Interviewer: The target is an archaeal tRNA-splicing endonuclease, an enzyme that cuts introns out of precursor tRNAs.

Its sequence, possibly a single domain, is: MELQKNKITESSPKEIEFLRTRGFGSLVSPTLLRLSPCEALYLCKRLGIKISSGKKPLPHAALEKLLSKKDKYLPLRYRCFEHLRAQGRICREHSIPSPYLRVYSRGIGREEERAQTIVRVCDKGWKFSRASLLREIAVAHFMRKELVLAFPEGAGIAFLKISKISFD

The starting minibinder is: MSEKLEIEAIYYFGDKVRVSATIEFPSPGDEETDDLLNEAINQAIQAALELARRARDSDDEDIEIKIRFRIPAAS

The predicted pose of the binder on its target:
């Protein structure tokens, strides 16, 4: 994998096949695979896959630091991604920095499948207004997805599924 | 009028250990009422997190905890 201008790509046909069969990345062209920030960090840290910037290899800590410069959500979002991906769940990220992951059922994550859950990563000091929480619930409901709040705690993560019960 | 939020604690997605909280609160009011409502909702979320953490540390693998918070209308 190669990092260039905060974009992470793979161009080796053998490595592209390995990554795609495991549900990583998106083809930009028939010969170029692009990895999301959390995907690249996971591959580097958990699978030992090498990444470089120019000719210089990057350890996962250096990669995380570089990617976090323009993405304040990345450290906490990655903790959640790592946890869920290690449990066999495919996770997709937004194209811009966000606190969200779209999470699929285990073994499901192909293009024709839909993510069942929106996970919002919350830092320890984050508080919701009633208005913002109801808005996020309504958006998830419109998308026909469950909303789950994730609170990283020490070495673990607390997940809270949240929904609205309306009285008409 | 009232609305209900249901909060459910789920460790490791699909775990049997579950903590759920229902927060019942009046319809939106003025800004002062909204601030109190916001604090109460956040306290309910924190209580659910604490109970989920304690349930995770328990030896009982099939713990289900249901919590109800009711924030009454001003009267």
């Amino acid at each position: 994998m190669e990092l260039q201008k905060n974009k992470i790509t793979e161009s080796s046909p053998k490595e592209i096949e390995f990554l795609r069969t495991r549900g990583f990345g998106s083809l930009v062209s028939p010969t170029l695979l692009r990895l999301s920030p959390c995907e690249a960090l996971y591959l580097c840290k958990r699978l030992g896959i090498k990444i470089s910037s120019g000719k210089k290899p990057l350890p996962h800590a250096a990669l995380e630091k570089l990617l976090s410069k323009k993405d304040k959500y990345l450290p906490l979002r990655y903790r959640c991604f790592e946890h869920l991906r290690a449990q066999g769940r495919i996770c997709r990220e937004h194209s811009i920095p966000s606190p969200y992951l779209r999470v699929y059922s285990r073994g499901i994550g192909r293009e024709e499948e839909r993510a069942q859950t929106i996970v919002r990563v919350c830092d320890k000091g984050w508080k919701f207004s009633r208005a913002s929480l109801l808005r996020e619930i309504a958006v998830a409901h419109f998308m026909r997805k469950e909303l789950v709040l994730a609170f990283p705690e020490g070495a673990g993560i607390a997940f809270l599924k949240i929904s609205k019960i309306s009285f008409d | 009028m009232s609305e209900k939020l249901e909060i459910e604690a789920i460790y490791y997605f699909g775990d049997k250990v579950r903590v759920s909280a229902t927060i019942e609160f009046p319809s939106p009011g003025d800004e002062e009422t909204d601030d109190l409502l916001n604090e109460a909702i956040n306290q309910a979320i924190q209580a659910a997190l604490e109970l989920a953490r304690r349930a995770r540390d328990s030896d009982d693998e099939d713990i289900e905890i249901k919590i109800r918070f009711r924030i009454p209308a001003a009267s």

Where does it sit?

Designer: Its first strand pairs with the target strand running from F159 to I165. Its helix lies against the target's K127 to R130 stretch and nearby F151 and L160, while a binder loop reaches toward target L84 and R89. The binder has 75 residues, so any higher number belongs to the target. All structures and outcomes here are computed predictions, not measurements.

Interviewer: What does L5K/I45D do?

Designer: It underperforms badly in silico, and the binder can no longer be placed reliably. In the parent sequence, strand residue L5 touches target K164, and helix residue I45 grazes F128, L133, F151 and L160. Putting charges near such greasy surfaces is probably costly, though either change could be responsible.

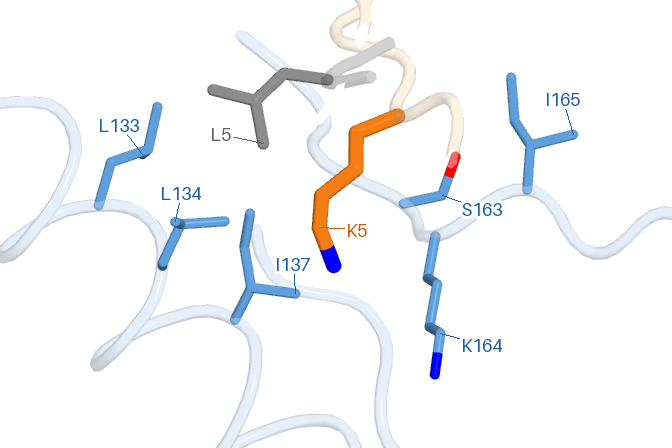
L5K near target L133, L134 and K164, with the old side chain gray, the new one orange and target residues blue. Dashes in these pictures mark polar contacts in a single prediction; the text follows the consensus of the predictions, so the two can differ.

Interviewer: And E8D/F13M?

Designer: The pair is predicted to be harmless. The shorter D8 keeps its backbone hydrogen bond to target K161 but loses the salt bridge. In the loop, M13 gives up the pocket F13 occupies among L84, R89, T117, V148 and F159. The binder helix gains contact with W126, which may compensate. The parent sequence stays.

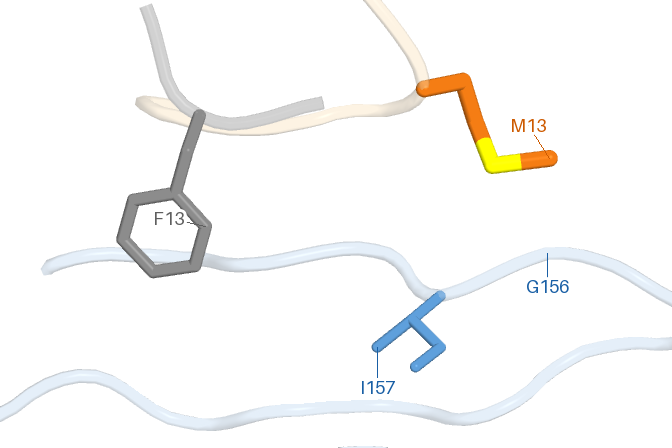
F13M near target G156 and I157, with the old binder laid onto the new pose.

Interviewer: What about F13W/N42H?

Designer: This variant performs on a par with the parent sequence and is not kept. The larger W13 finds no stable contact. On the helix, H42 hydrogen-bonds to the backbone of target W126, where N42 uses that of F128. Binder S27 and D34 reach R130 as N38 and I41 lose contacts there, so gains may offset losses.

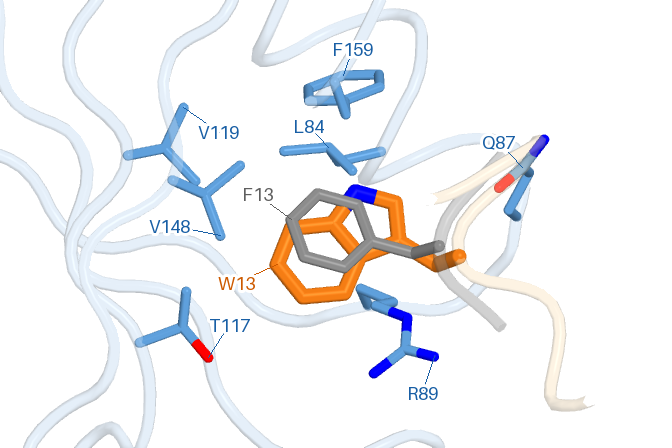
F13W with target L84, R89, V148 and F159.

Interviewer: How does S2L/Y12F fare?

Designer: It makes no appreciable difference in silico, so it is set aside. At the start of the strand, L2 only brushes target F167, as serine does. Without its hydroxyl, loop residue 12 trades polar Q87 for aromatic F159. The helix gains contact with W126 and L160 but leaves K127.

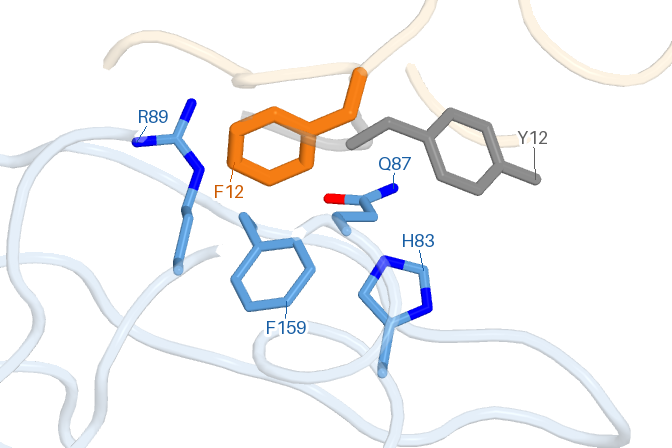
Y12F with target H83, Q87 and F159.

Interviewer: What happens with E3D/I41Q?

Designer: That variant underperforms, and its position on the target becomes uncertain. In the parent sequence, E3 forms a salt bridge with target K164, and helix residue I41 rests against R130. Aspartate has less reach and glutamine is more polar than isoleucine, but their effects cannot be separated.

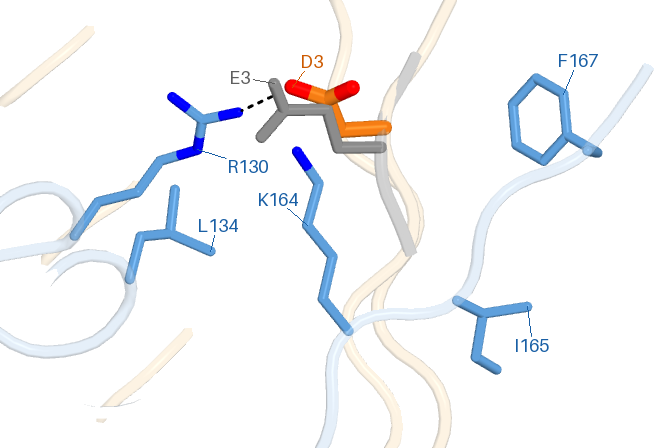
E3D with target K164, I165 and F167.

Interviewer: And E6Q/I10F/F13I?

Designer: These are predicted to be very harmful together, leaving no dependable model of the complex. Binder E6 and I10 normally pair through their backbones with target S163 and F159, and F13 sits in its pocket. Since other variants tolerate losing the F13 contacts, that loss alone is an unconvincing explanation.

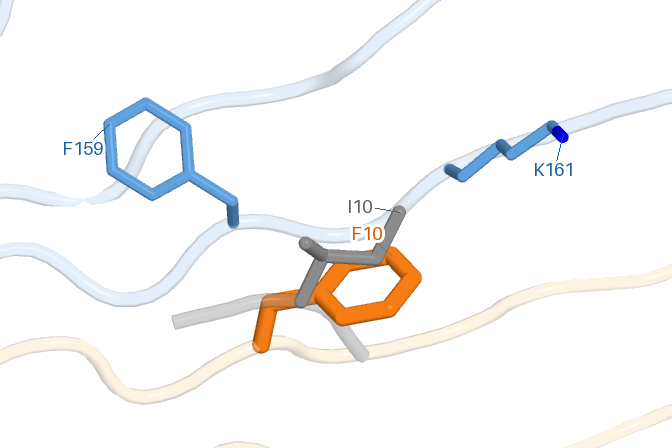
I10F beside target F159 and K161.

Interviewer: What comes of S2I/D34E?

Designer: It outperforms the parent sequence and takes its place. Helix residue D34 has no consistent partner, whereas E34, one carbon longer, forms a salt bridge with target R130. Binder I45 and Q46 also meet W126, although E3 loses its bridge to K164. I2 makes no lasting contact, so E34 is the likelier contributor.

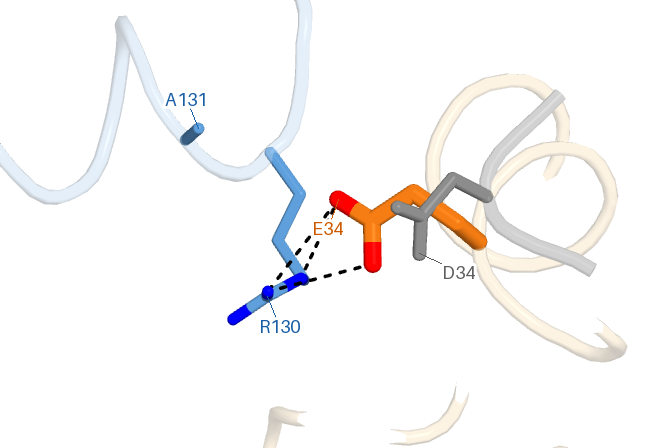
D34E beside target R130 and A131.

Interviewer: How about Y11F/I45V?

Designer: The prediction is that it is harmful. Loop residue 11 loses its contact with target A158. I45 touches both W126 and F128, but the smaller valine reaches only F128, and neighboring Q46 also leaves W126. Thinner coverage of these aromatics may be the cost, despite a new contact between binder A9 and L160.

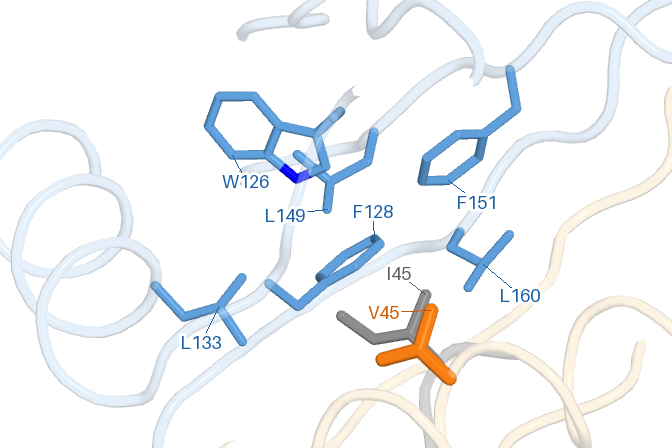
I45V among target W126, F128, F151 and L160.

Interviewer: What does K4A/E6K do?

Designer: It is predicted to be helpful and becomes the parent sequence. Both strand positions keep their backbone hydrogen bonds, to target I165 and S163 respectively, and K6 lies against I165 as glutamate does. The small A4 trades side-chain contact with I165 for F167, which binder I2 and E24 now touch too. The E3 bridge to K164 returns. A closer fit at this end may outweigh contacts lost at L5, Y11 and Y12.

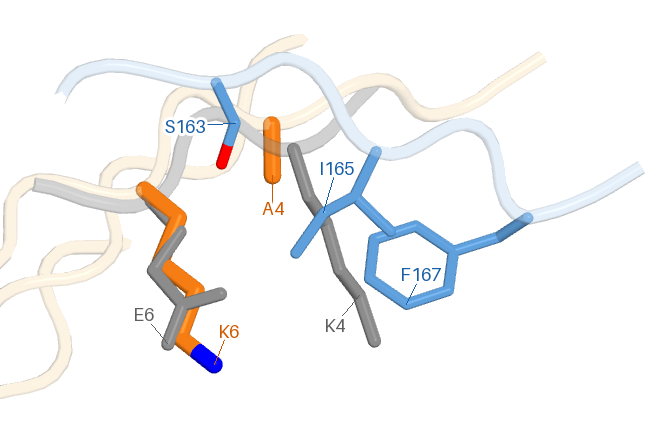
K4A and E6K along target S163, I165 and F167.

Interviewer: And M1A/L5Y?

Designer: This one underperforms by a wide margin. Residue 1 has no regular contact either way. L5 only skims the target around L133, L134 and I137, while Y5 presses against L134, I137 and K164. Farther along, F13 loses its contacts with R89 and V103. The bulky ring may shift the binder, making the added contact a poor trade.

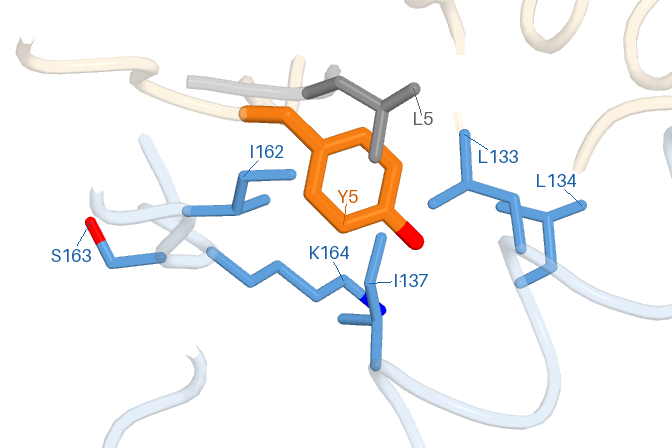
L5Y near target L134, I137 and K164.

Interviewer: What about E34Q alone?

Designer: It is predicted to be harmful. Glutamine is about the size of glutamate but neutral, so the salt bridge disappears and it only grazes target R130. Binder P28 picks up contact with that arginine, evidently not enough. This single change suggests that the charge matters.

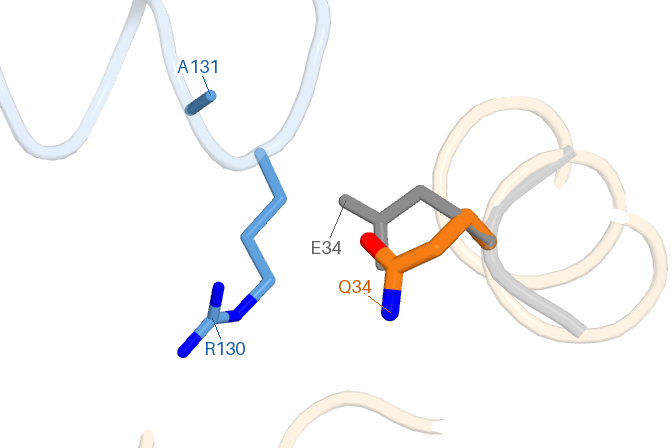
E34Q beside target R130 and A131.

Interviewer: How does E34M/L37P turn out?

Designer: It underperforms severely. Both helix positions lose their hold on target R130, and F13 loses L84 and R89. Methionine cannot form the salt bridge, and proline tends to distort a helix. New contacts from binder A4, L5 and L36 apparently do not make up for that.

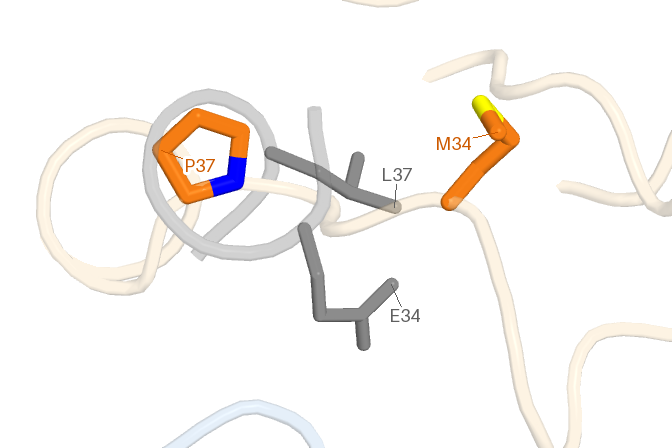
E34M and L37P, with the old binder laid onto the new pose and no target residue close enough to draw.

Interviewer: And I45W?

Designer: Tryptophan underperforms isoleucine here. It keeps target F128 and F151 and adds L149 and L160, but gives up W126. Binder Q46 also loses W126, and L49 loses F151. The large ring seems to win contacts at its neighbors' expense.

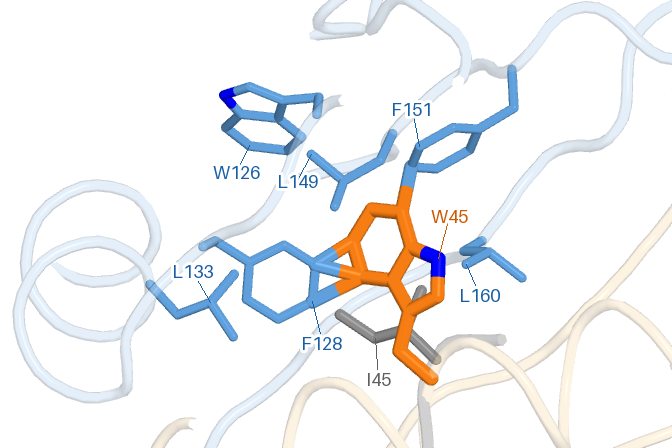
I45W among target W126, F128, L149, F151 and L160.

Interviewer: What does F25Y do?

Designer: It is predicted to be helpful and is carried forward. On the binder's second strand, either ring lies against target R130. A hydroxyl might suit that charged setting, but no new hydrogen bond appears, and the F13 contact with V103 and the E24 contact with F167 are lost. The contacts do not explain the gain.

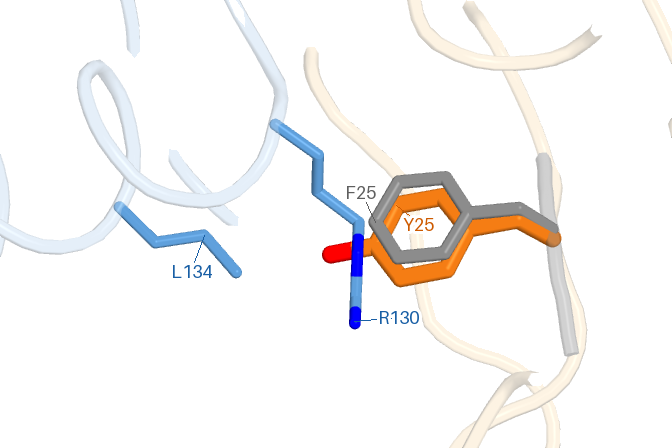
F25Y near target R130 and L134.

Interviewer: What about I10L/G14D/L37I?

Designer: The variant outperforms the parent sequence and replaces it. In the loop, L10 keeps the backbone pairing and side-chain contact with target F159 and adds K161. D14 forms a salt bridge with R89 where glycine has no steady partner, and F13 regains V103. On the helix, I37 touches R130 as leucine does. The new charge pair is a plausible reason, but no variant isolates it.

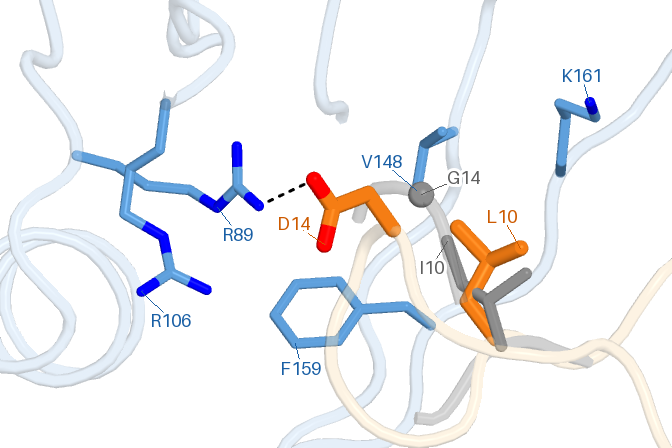
I10L and G14D with target R89, F159 and K161.

Interviewer: And L5I/E8Q/Q46R?

Designer: It is predicted to be harmless, with no gain, and is not adopted. I5 settles against target L133 and L134, which leucine only skims. Q8 loses the salt bridge to K161 but retains its backbone bond and side-chain contact, and R46 touches W126 just as glutamine does. Binder D14 and N42 lose some contact with R89 and F128 respectively.

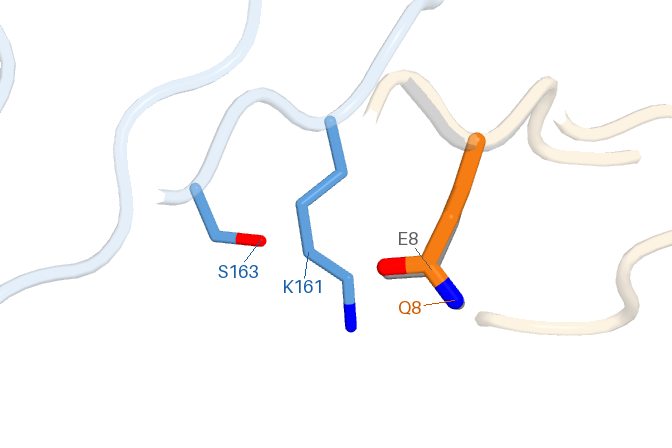
E8Q beside target K161 and S163.

Interviewer: Which design comes out best overall?

Designer: The one combining S2I/K4A/E6K/I10L/G14D/F25Y/D34E/L37I. It far outperforms the starting design in silico, and its interface is predicted with confidence.

Its sequence is: MIEALKIEALYYFDDKVRVSATIEYPSPGDEETEDLINEAINQAIQAALELARRARDSDDEDIEIKIRFRIPAAS

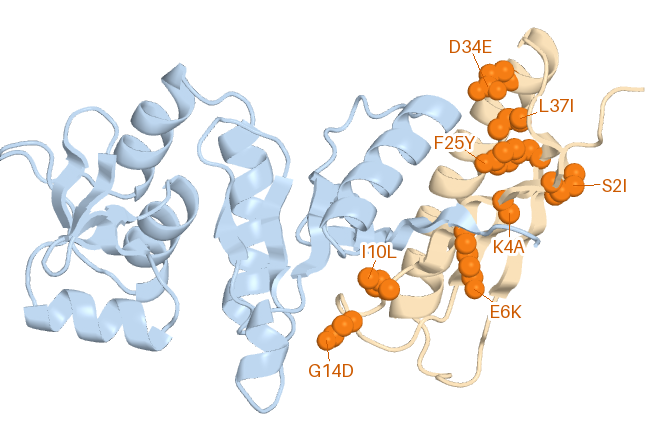
The final complex, with the target pale blue, the binder pale orange and side chains that differ from the start as orange spheres.

Interviewer: So what does this target want from a binder?

Designer: The predictions favor a strand whose positions 4, 6, 8 and 10 pair through the backbone with target I165, S163, K161 and F159, with nonpolar side chains at 2 and 4 beside F167. They favor acids that reach the target's arginines, most clearly E34 for R130 and probably D14 for R89. Around R130, the best design also has tyrosine at 25, isoleucines at 37 and 41, and a hydrogen bond from N38.

On the helix, isoleucine at 45 suits the W126, F128, F151 and L160 patch, supported by A48 and L49. F13 fills a largely hydrophobic pocket, though some variants manage without it, and the salt bridge from position 8 looks dispensable.

The predictions argue against removing the charge at 34 or putting tryptophan at 45. Less certainly, because they come with other changes, they disfavor proline at 37, aspartate or valine at 45, and lysine or tyrosine at 5, where a medium-sized aliphatic side chain appears to fit best.